# Reading an Interface One Replacement at a Time: A Minibinder for a TPR-Region Protein

## The target and the starting design

The target was the MalT-like TPR region domain-containing protein from Planctomycetaceae; the sequence used may be one domain of it. TPR repeats are pairs of helices that often serve as docking surfaces for other proteins. No binding was measured here: structures and rankings alike are computed.

Target sequence: MALDSTADYELYSRRSALKLQGRFAEAIPIQQQILESAQQTGHVVDVSNAWNMLSHLFQQNGQLAEAEEAARHALTTYANGIQPQVETLATYEMKLAMILAEQRRYKEAVHFGELALEHFSPFHDPEDDFLKARASDLEMMKRHCDRLNDAAT

The binder was a 68-residue minibinder built mostly of short helices.

Starting design: MPVDDPLLDDYRESPFLSPREFAFVVELAIREGSEEAKPIVERAIARMAGDDDPDFLKAAARFRRSQR

Predicted complex (target, then binder):
């Protein structure tokens, strides 16, 4: 195994324990260490998933600008990989869409939400609860986007 | 394993694991005997279609042998 499995495992386990307890601010520096370690290994998927978890922790800690930046890094890192899987890409796109929606940037959120739903669709039944939930999230973003556009005109 | 590792909480519902995450969950399933880790590994293997990562493939083969 190319990893230092003992030291790396302890970082991931401790990060998860803090996250489970809602101690997001304490989990963030550990996740930054995980990201730095992943960047040293050079494996693109370890890096993209490390960015995505960092984005989630920033989001939960109310640091939406930092969450957005990390989510964009996760998406671009994964998308530039050798053989990106479309359903995995959709996961990163949806995380970014939700973070943008929390910032009330609904036009941008709709863009990434539509990409995510398009990429999820081939892998799910149309009546799948997962797909329905993502479609509901997207519909809410679209409704807010329409209100803001109307107000601006 | 007598107590579920909090690591598994992050991956219980995840459709996707990175190579490091997969390796950690496989070790929990094999060495710790975690019954919670096993379905997570099985789902990750099912989603590896077309993935040629040798560390993924080796760890997947180790898991399959341990489950005979």
């Amino acid at each position: 195994m190319a990893l230092d499995s003992t030291a790396d495992y302890e970082l991931y386990s401790r990060r998860s324990a803090l996250k489970l307890q809602g101690r997001f601010a304490e989990a963030i520096p550990i996740q930054q260490q995980i990201l730095e370690s992943a960047q040293q290994t050079g494996h693109v998927v370890d890096v993209s998933n490390a960015w995505n978890m960092l984005s989630h922790l920033f989001q939960q800690n109310g640091q939406l600008a930092e969450a957005e930046e990390a989510a964009r890094h996760a998406l671009t890192t994964y998308a530039n990989g050798i053989q990106p899987q479309v359903e995995t890409l959709a996961t990163y796109e949806m995380k970014l869409a939700m973070i943008l929606a929390e910032q009330r940037r609904y036009k941008e959120a709709v863009h990434f939400g539509e990409l995510a739903l398009e990429h999820f669709s081939p892998f799910h039944d149309p009546e799948d609860d997962f797909l329905k939930a993502r479609a509901s999230d997207l519909e809410m973003m679209k409704r807010h986007c329409d209100r803001l556009n109307d107000a601006a005109t | 394993m007598p107590v579920d590792d909090p690591l598994l909480d992050d991956y219980r519902e995840s459709p996707f694991l990175s190579p490091r995450e997969f390796a950690f969950v496989v070790e929990l399933a094999i060495r710790e005997g975690s019954e919670e880790a096993k379905p997570i590994v099985e789902r990750a293997i099912a989603r590896m279609a077309g993935d040629d990562d040798p560390d993924f493939l080796k760890a997947a083969a180790r898991f399959r042998r341990s489950q005979r």

In its modelled pose, the first helix and the loop before it lay along the target's first helix. The binder's D5 hydrogen-bonded to the target's Y9 and S13, P6 rested on S16 and A17, and L7 sat against Y9 and Y12. D9 touched L20, D10 formed salt bridges with R15 and K19, and Y11 hydrogen-bonded to R15.

The loop between helices 1 and 2 reached a second patch of the target, where F16 met V45, N49 and T88, and S18 met V45, D46 and N49. On helix 2, P19, R20, E21 and F24 continued the contact. Farther along, R47 paired with E87, and D53 hydrogen-bonded to H43.

Each trial below changed the current lead, which was replaced only when a variant ranked better. Most trials joined several replacements, so an outcome belongs to the set unless another trial separates its members.

## Trial 1: S18F + A49L

S18, in the loop before helix 2, touched the target's V45, D46 and N49 and hydrogen-bonded to D46. A49, in a later loop, had no steady target contact.

The pair ranked far worse than the starting design, which remained the current lead. F18 shifted to N49 and T88, giving up V45 and D46, while L49 still touched nothing steadily. E21 gained a salt bridge with R15, but D10 lost its contacts with K19 and M53, and Y11 lost its hydrogen bond. A likely reason is that phenylalanine is much larger than serine and its side chain cannot hydrogen-bond.

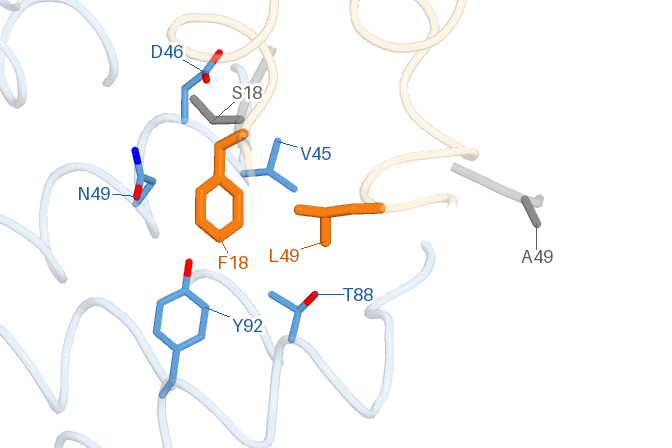
Close-up of S18F + A49L, with the old side chains in gray, the new ones in orange and the target's V45, D46, N49, T88 and Y92 in blue. In every panel, a dashed line is a polar contact in that particular model; some don't hold up in repeat predictions, and the text doesn't count them.

## Trial 2: R20Y + E27W + D53T

R20, on helix 2, was a busy residue: it formed a salt bridge with the target's D8, hydrogen-bonded to S37, and lay against L3, Y12 and D46. Its backbone also hydrogen-bonded to D46. E27, farther along the helix, had no steady contact, and D53 hydrogen-bonded to H43 from a loop.

This variant was a far poorer predicted binder, and the current lead stood. The model gave no placement reliable enough to read new contacts from. The three replacements cannot be separated, and the contacts do not show which one did the harm.

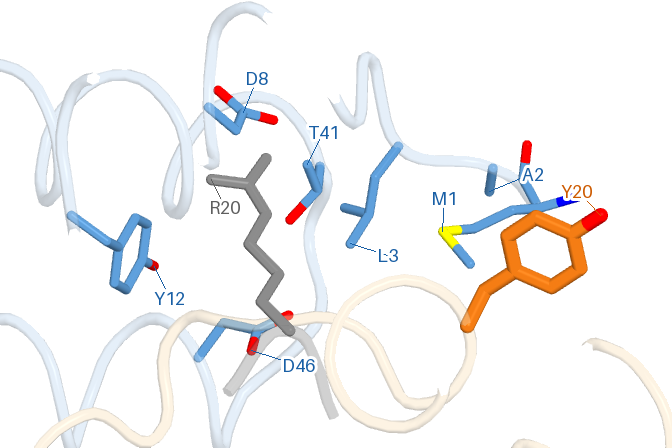
Close-up of R20Y laid onto the earlier design's pose, with the target's M1, A2, L3, D8, Y12, T41 and D46.

## Trial 3: Y11E + F16T

Y11, on helix 1, hydrogen-bonded to the target's R15. F16, in the following loop, was packed against V45, N49 and T88.

Together the replacements ranked far worse, so neither was kept. The pose could not be trusted, leaving E11 and T16 without contacts to report. One plausible factor is that threonine is too small to replace the broad aromatic surface of F16.

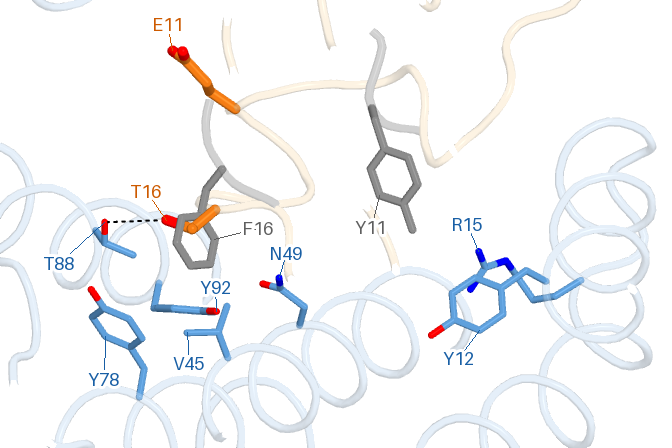
Close-up of F16T + Y11E, with the target's Y12, R15, V45, N49, Y78, T88 and Y92.

## Trial 4: E21Y + E27Q + D55I

E21, on helix 2, hydrogen-bonded to the target's N49 and lay against it. E27 had no steady contact, and D55, on helix 4, only brushed A2.

The set was a far poorer predicted binder than the current lead, which was retained. Again the model settled on no dependable pose. Tyrosine is bulkier than glutamate and uncharged, so it may have been a poor substitute beside N49, though the other two replacements could have contributed.

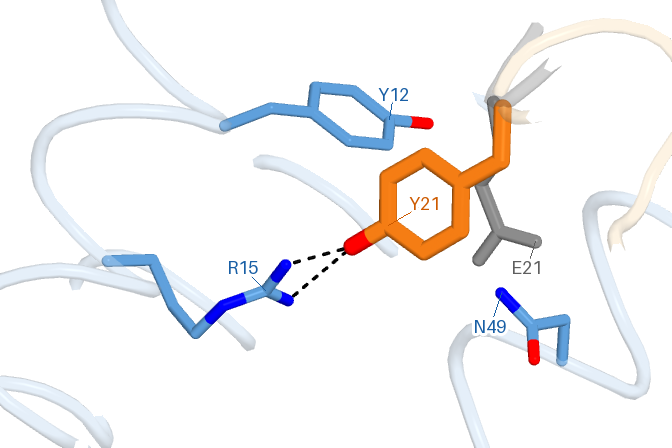
Close-up of E21Y, with the target's Y12, R15 and N49.

## Trial 5: D5E + Y11R + F24Y

D5 hydrogen-bonded to the target's Y9 and S13 from the loop before helix 1. Y11 hydrogen-bonded to R15, and F24, on helix 2, sat against D8, Y9 and Y12.

The outcome was a far worse rank, and all three original residues stayed. No trustworthy arrangement emerged from which to read new contacts. Y11R would have brought a second positive charge toward R15, a likely source of repulsion. The roles of D5E, which kept the charge, and F24Y, which added a hydroxyl, remain unresolved.

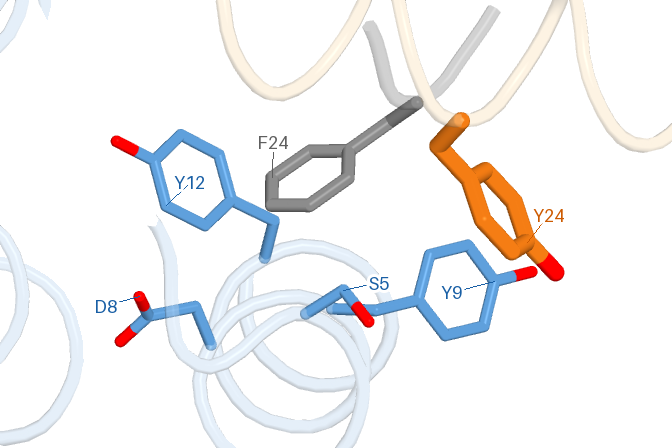
Close-up of F24Y laid onto the earlier design's pose, with the target's S5, D8, Y9 and Y12.

## Trial 6: P6S + L7S + F16H

These replacements covered three contact residues. P6 rested on the target's S16 and A17, L7 on Y9 and Y12, and F16 on V45, N49 and T88.

The variant ranked far worse, and the current lead did not change. The whole pose shifted. S6 made only slight contact with K19 and L20, S7 did little more at S16 and K19, and H16 kept only V45. D5 lost both hydrogen bonds and D9 lost L20, while F24, E27 and R31 picked up new contacts. Small, polar serines probably could not supply the nonpolar surface that P6 and L7 had offered.

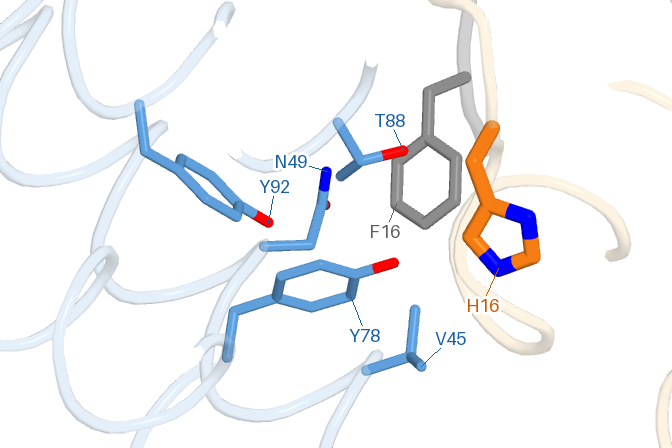
Close-up of F16H, with the target's V45, N49, Y78, T88 and Y92.

## Trial 7: V3R + A23R + L28I

V3, near the start of the chain, had no steady contact. A23, on helix 2, touched the target's M1, and L28, farther along that helix, made slight contact with Y9.

This set ranked better and became the current lead, carrying R3, R23 and I28 forward. The visible contacts hardly explain the gain: R3 had no steady partner, R23 lost A23's contact with M1, and I28 met Y9 as lightly as before. The result credits the set, not any one member.

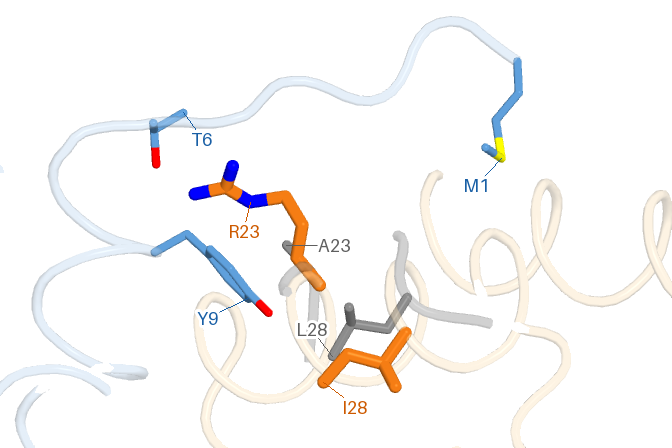
Close-up of L28I + A23R, with the target's M1, T6 and Y9.

## Trial 8: D5M + S18N + F24H

D5 hydrogen-bonded to the target's Y9 and S13. S18 touched V45, D46 and N49 and hydrogen-bonded to D46, while F24 lay against D8, Y9 and Y12.

The triple replacement was a far poorer predicted binder and was set aside. Its pose was too uncertain for any new contact to be named. D5M removed both the charge and the hydrogen-bonding groups of aspartate, which may have cost the link to Y9 and S13, but three contact residues had changed at once.

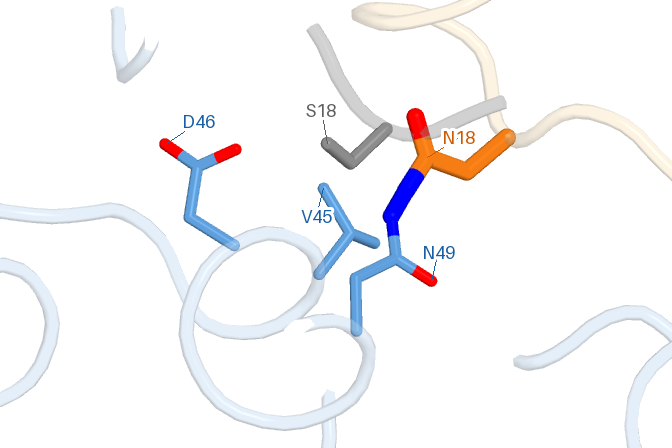
Close-up of S18N, with the target's V45, D46 and N49.

## Trial 9: P6Y + P15A + E27R

P6 rested on the target's S16 and A17. P15, in the loop after helix 1, made slight contact with T91, and E27 had no steady contact.

Despite some added contacts, the variant ranked far worse, and the current lead held. Y6 kept S16 and A17 and reached L20, A15 still grazed T91, and R27 lay against Y9. R20 gained contact with Y12, and R47 with E87. However, D5 lost its hydrogen bonds to Y9 and S13, with D4 bonding to Y9 instead. The contacts do not settle why the drop was so large.

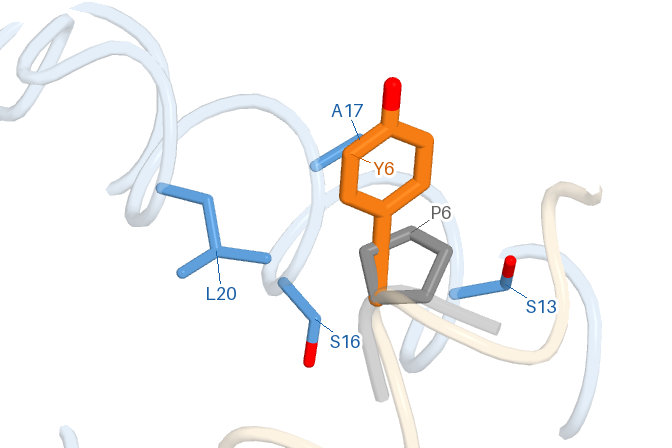
Close-up of P6Y, with the target's S13, S16, A17 and L20.

## Trial 10: M1S + D9E + S14A + P39A

Of these four residues, only D9, on helix 1, had a steady contact, with the target's L20. M1, S14 and P39 had none.

The set was a better predicted binder and became the current lead, so S1, E9, A14 and A39 were carried forward. E9 still lay against L20, and the other three remained without steady contacts. Elsewhere, R20 touched Y12 and D53 hydrogen-bonded to H43, while D5 lost its bond to S13. D9E kept the negative charge and added a little length, but the gain cannot be assigned to it.

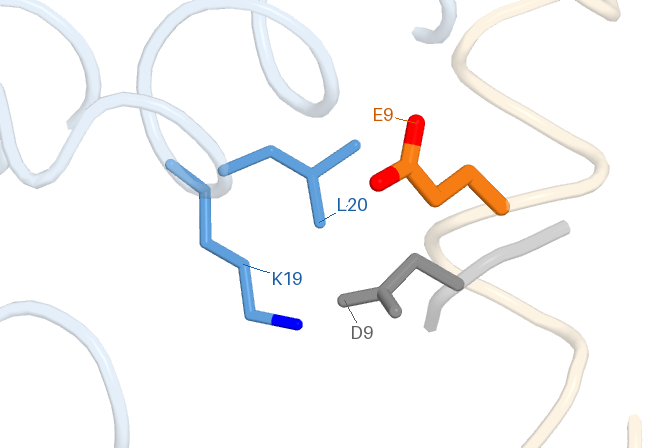
Close-up of D9E, with the target's K19 and L20.

## Trial 11: R20I + R47Y

In the current lead, R20 hydrogen-bonded to the target's Y12 and S37 and lay against Y12, with its backbone hydrogen-bonded to D46. R47, on helix 3, made only slight contact with E87.

The pair ranked better, and I20 and Y47 entered the current lead. I20 sat against D8, Y12 and D46 and kept the backbone hydrogen bond. Y47 lay against E87 and hydrogen-bonded to both the side chain and the backbone of T88. P15 lost its contact with T91. Tyrosine can offer a ring and a hydroxyl together, which probably suited the E87 and T88 patch, though this trial did not separate Y47 from I20.

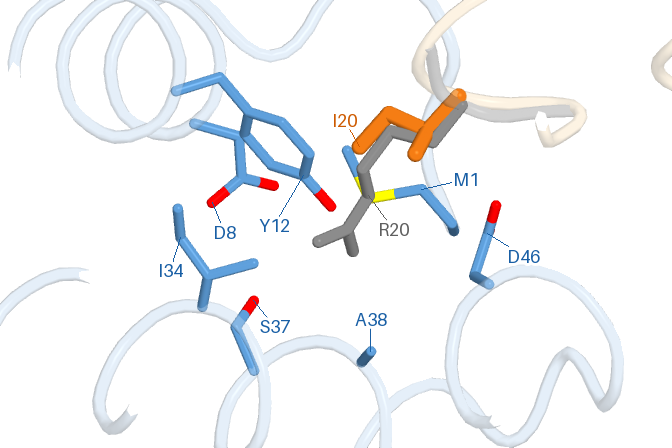
Close-up of R20I, with the target's M1, D8, Y12, I34, S37, A38 and D46.

## Trial 12: I20R + F24I + A49P

I20 lay against the target's D8, Y12 and D46, and F24 against D8, Y9 and Y12. A49 had no steady contact.

This variant ranked worse, so the current lead kept all three residues. R20 hydrogen-bonded to the side chain and backbone of S37 and touched D46, with its own backbone bond to D46 intact, but it no longer lay against D8 or Y12. I24 kept the same partners as F24, and P49 had none. New salt bridges, from D10 to R15 and from R23 to D8, did not rescue the rank. Isoleucine lacks an aromatic ring, which may have made it a weaker match for Y9 and Y12.

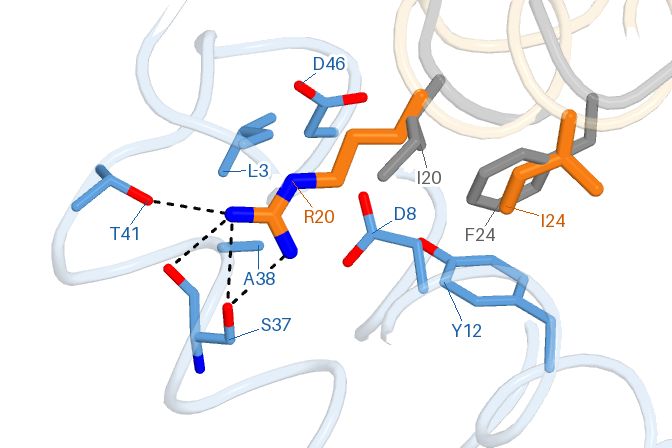
Close-up of I20R + F24I, with the target's L3, D8, Y12, S37, A38, T41 and D46.

## Trial 13: P6M + D10F + I20K + D51Q

P6 rested on the target's S13, S16 and A17. D10 hydrogen-bonded to S16 and formed a salt bridge with K19, I20 sat against D8, Y12 and D46, and D51 hydrogen-bonded to Q85 from a loop.

The four together were a far poorer predicted binder, and none was carried forward. The model offered no firm pose. D10F removed the negative charge that had paired with K19, a plausible loss, but three other contact residues had changed too.

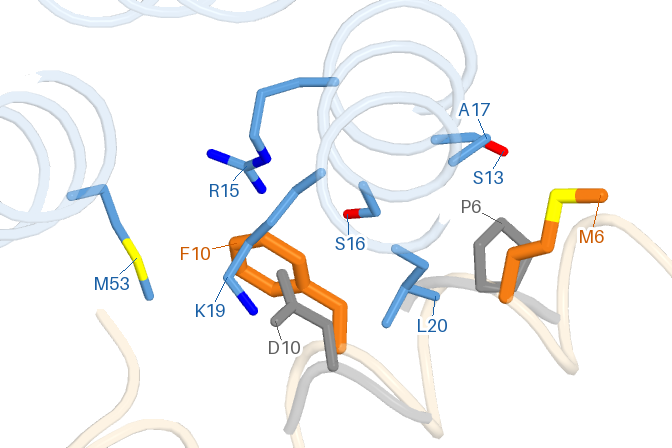
Close-up of D10F + P6M, with the target's S13, R15, S16, A17, K19, L20 and M53.

## Trial 14: P6R + D51R

P6 lay against the target's S13, S16 and A17, and D51 hydrogen-bonded to Q85.

The pair ranked worse, leaving the current lead in place. R6 kept only A17, and R51 made just slight contact with Q85. The binder's R3 gained a salt bridge with the target's E10 and touched Y9 and S13, while Y47 lost its hydrogen bond to the T88 side chain. The long, charged R6 was probably a poorer fit than compact proline beside A17.

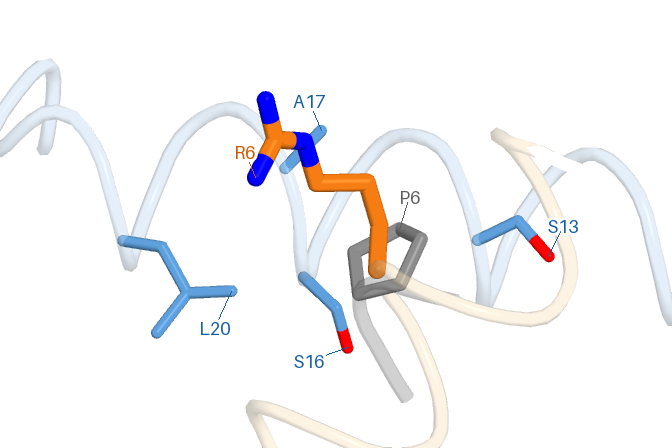
Close-up of P6R, with the target's S13, S16, A17 and L20.

## Trial 15: Y47R + D53S

Y47 lay against the target's E87 and hydrogen-bonded to T88 through both its side chain and its backbone. D53 hydrogen-bonded to H43.

With both replaced, the design was a poorer predicted binder, and the current lead stayed. R47 formed a salt bridge with E87 but lost T88, and S53 only grazed H43. The charge pair alone apparently did not make up for the lost contacts, although D53S may share the blame.

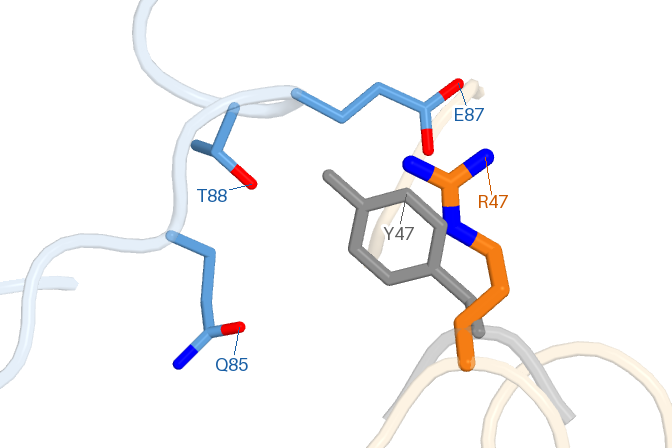
Close-up of Y47R, with the target's Q85, E87 and T88.

## Trial 16: I20R + R31E + Y47R

I20 sat against the target's D8, Y12 and D46, and Y47 held E87 and T88. R31, on helix 2, had no steady contact.

The set ranked far worse, and I20 and Y47 were retained. R20 formed a salt bridge with D8, hydrogen-bonded to the side chain and backbone of S37, and kept its backbone bond to D46. R47, however, made only slight contact with T88, and E31 had no steady partner. L7 lost S13, Y11 lost its bond to R15, and F16 lost N49. Arginine's extra polar contacts at position 20 evidently did not offset the losses elsewhere.

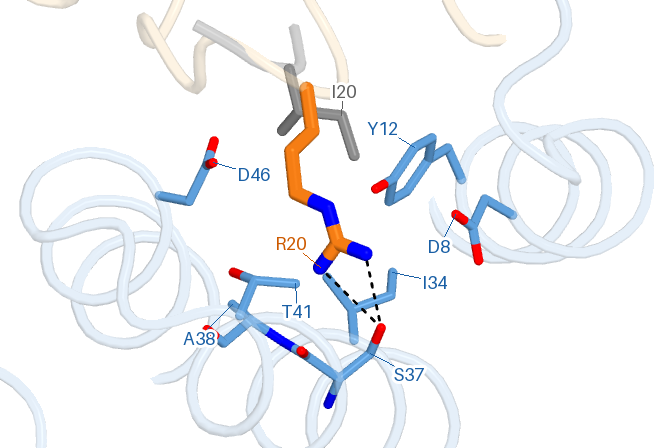
Close-up of I20R, with the target's D8, Y12, I34, S37, A38, T41 and D46.

## Trial 17: P15H + P19D

P15 made slight contact with the target's T91. P19, at the start of helix 2, lay against H43 and V45.

This was a far poorer predicted binder, and both prolines stayed. No reliable pose was available to show where H15 and D19 went. A charged aspartate is a poor match for nonpolar V45, which may explain part of the loss.

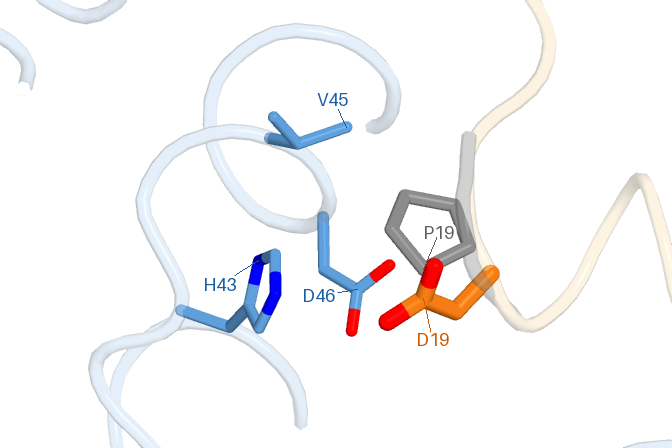
Close-up of P19D, with the target's H43, V45 and D46.

## Trial 18: P6S + R23P + F24D

P6 lay against the target's S13, S16 and A17, and F24 against D8, Y9 and Y12. R23, between the contact residues of helix 2, made slight contact with L3 and S5.

The combination ranked far worse, and the current lead was unchanged. The predicted pose was again unreliable. F24D would have replaced an aromatic ring with a negative charge near the target's own D8, a likely repulsion, but the separate effects of S6 and P23 are unknown.

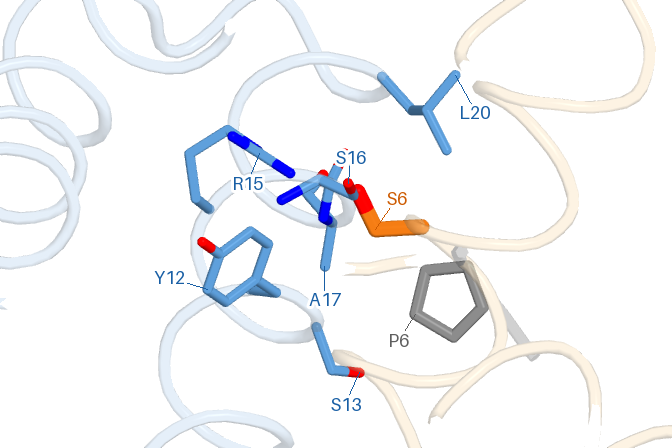
Close-up of P6S laid onto the earlier design's pose, with the target's Y12, S13, R15, S16, A17 and L20.

## Trial 19: F16L + S18Q + E21A + D55S

In the current lead, F16 lay against the target's N49, T88, T91 and Y92. S18 touched V45, D46 and N49 and hydrogen-bonded to D46. E21 hydrogen-bonded to N49 and touched Y12, while D55 only brushed H43.

The four replacements gave a far poorer predicted binder, and none was kept. The model could not place the variant with confidence. Leucine is smaller than phenylalanine and has no ring, so F16L may have weakened the contact with Y92, but S18Q and E21A altered the same region.

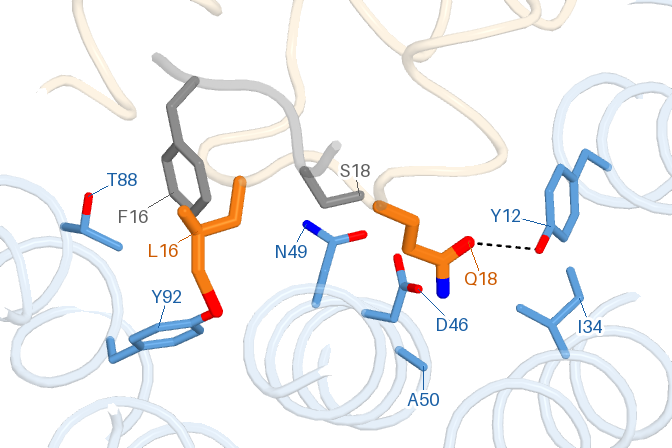
Close-up of S18Q + F16L, with the target's Y12, I34, D46, N49, A50, T88 and Y92.

## The final design

The overall best was the variant from trial 11, which combined the replacements carried forward from trials 7, 10 and 11. It ranked far better than the starting design, and its modelled interface was confident.

Final design: SPRDDPLLEDYREAPFLSPIEFRFVVEIAIREGSEEAKAIVERAIAYMAGDDDPDFLKAAARFRRSQR

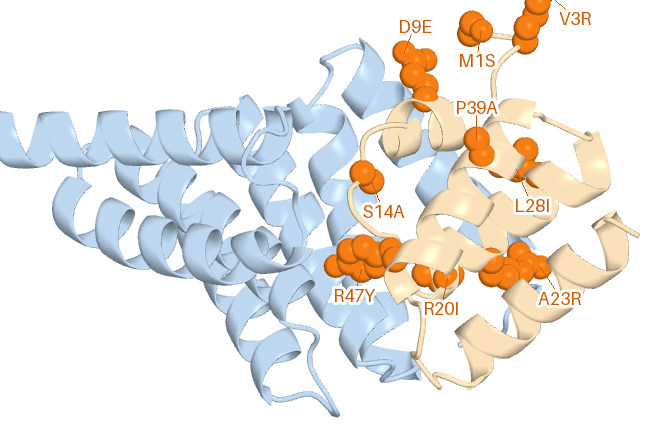
The whole final complex, with the target in pale blue, the binder in pale orange and the side chains that differ from the start as orange spheres.

## What this target wants from a binder

**Along the target's first helix**, the predictions favor a compact nonpolar residue at binder position 6: serine, tyrosine, methionine and arginine all appeared in losing sets. They also favor leucine at 7, acids at 5 and 10, and tyrosine at 11. Acid 10 faces K19, while Y11 bonds to R15. These positions were always changed alongside others, so their individual weights remain uncertain.

**Around Y9 and Y12**, phenylalanine at 24 is favored; tyrosine, histidine, isoleucine and aspartate all came in losing sets. At 20, isoleucine belonged to the best design, while sets with tyrosine, lysine or a return to arginine lost. More hydrogen bonds did not guarantee a better rank.

**At the V45 to N49 patch and nearby T88 and Y92**, the predictions favor a large aromatic at 16, a small serine at 18, proline at 19 and glutamate at 21. Tyrosine at 47 suits E87 and T88, and aspartates at 51 and 53 keep hydrogen bonds to Q85 and H43.

What to avoid is polar or undersized side chains where F16 and L7 sit, bulk at 18, and positive charge at 11 beside R15. Positions without steady contacts still deserve care: some changed in the winning sets, for reasons the contacts do not reveal.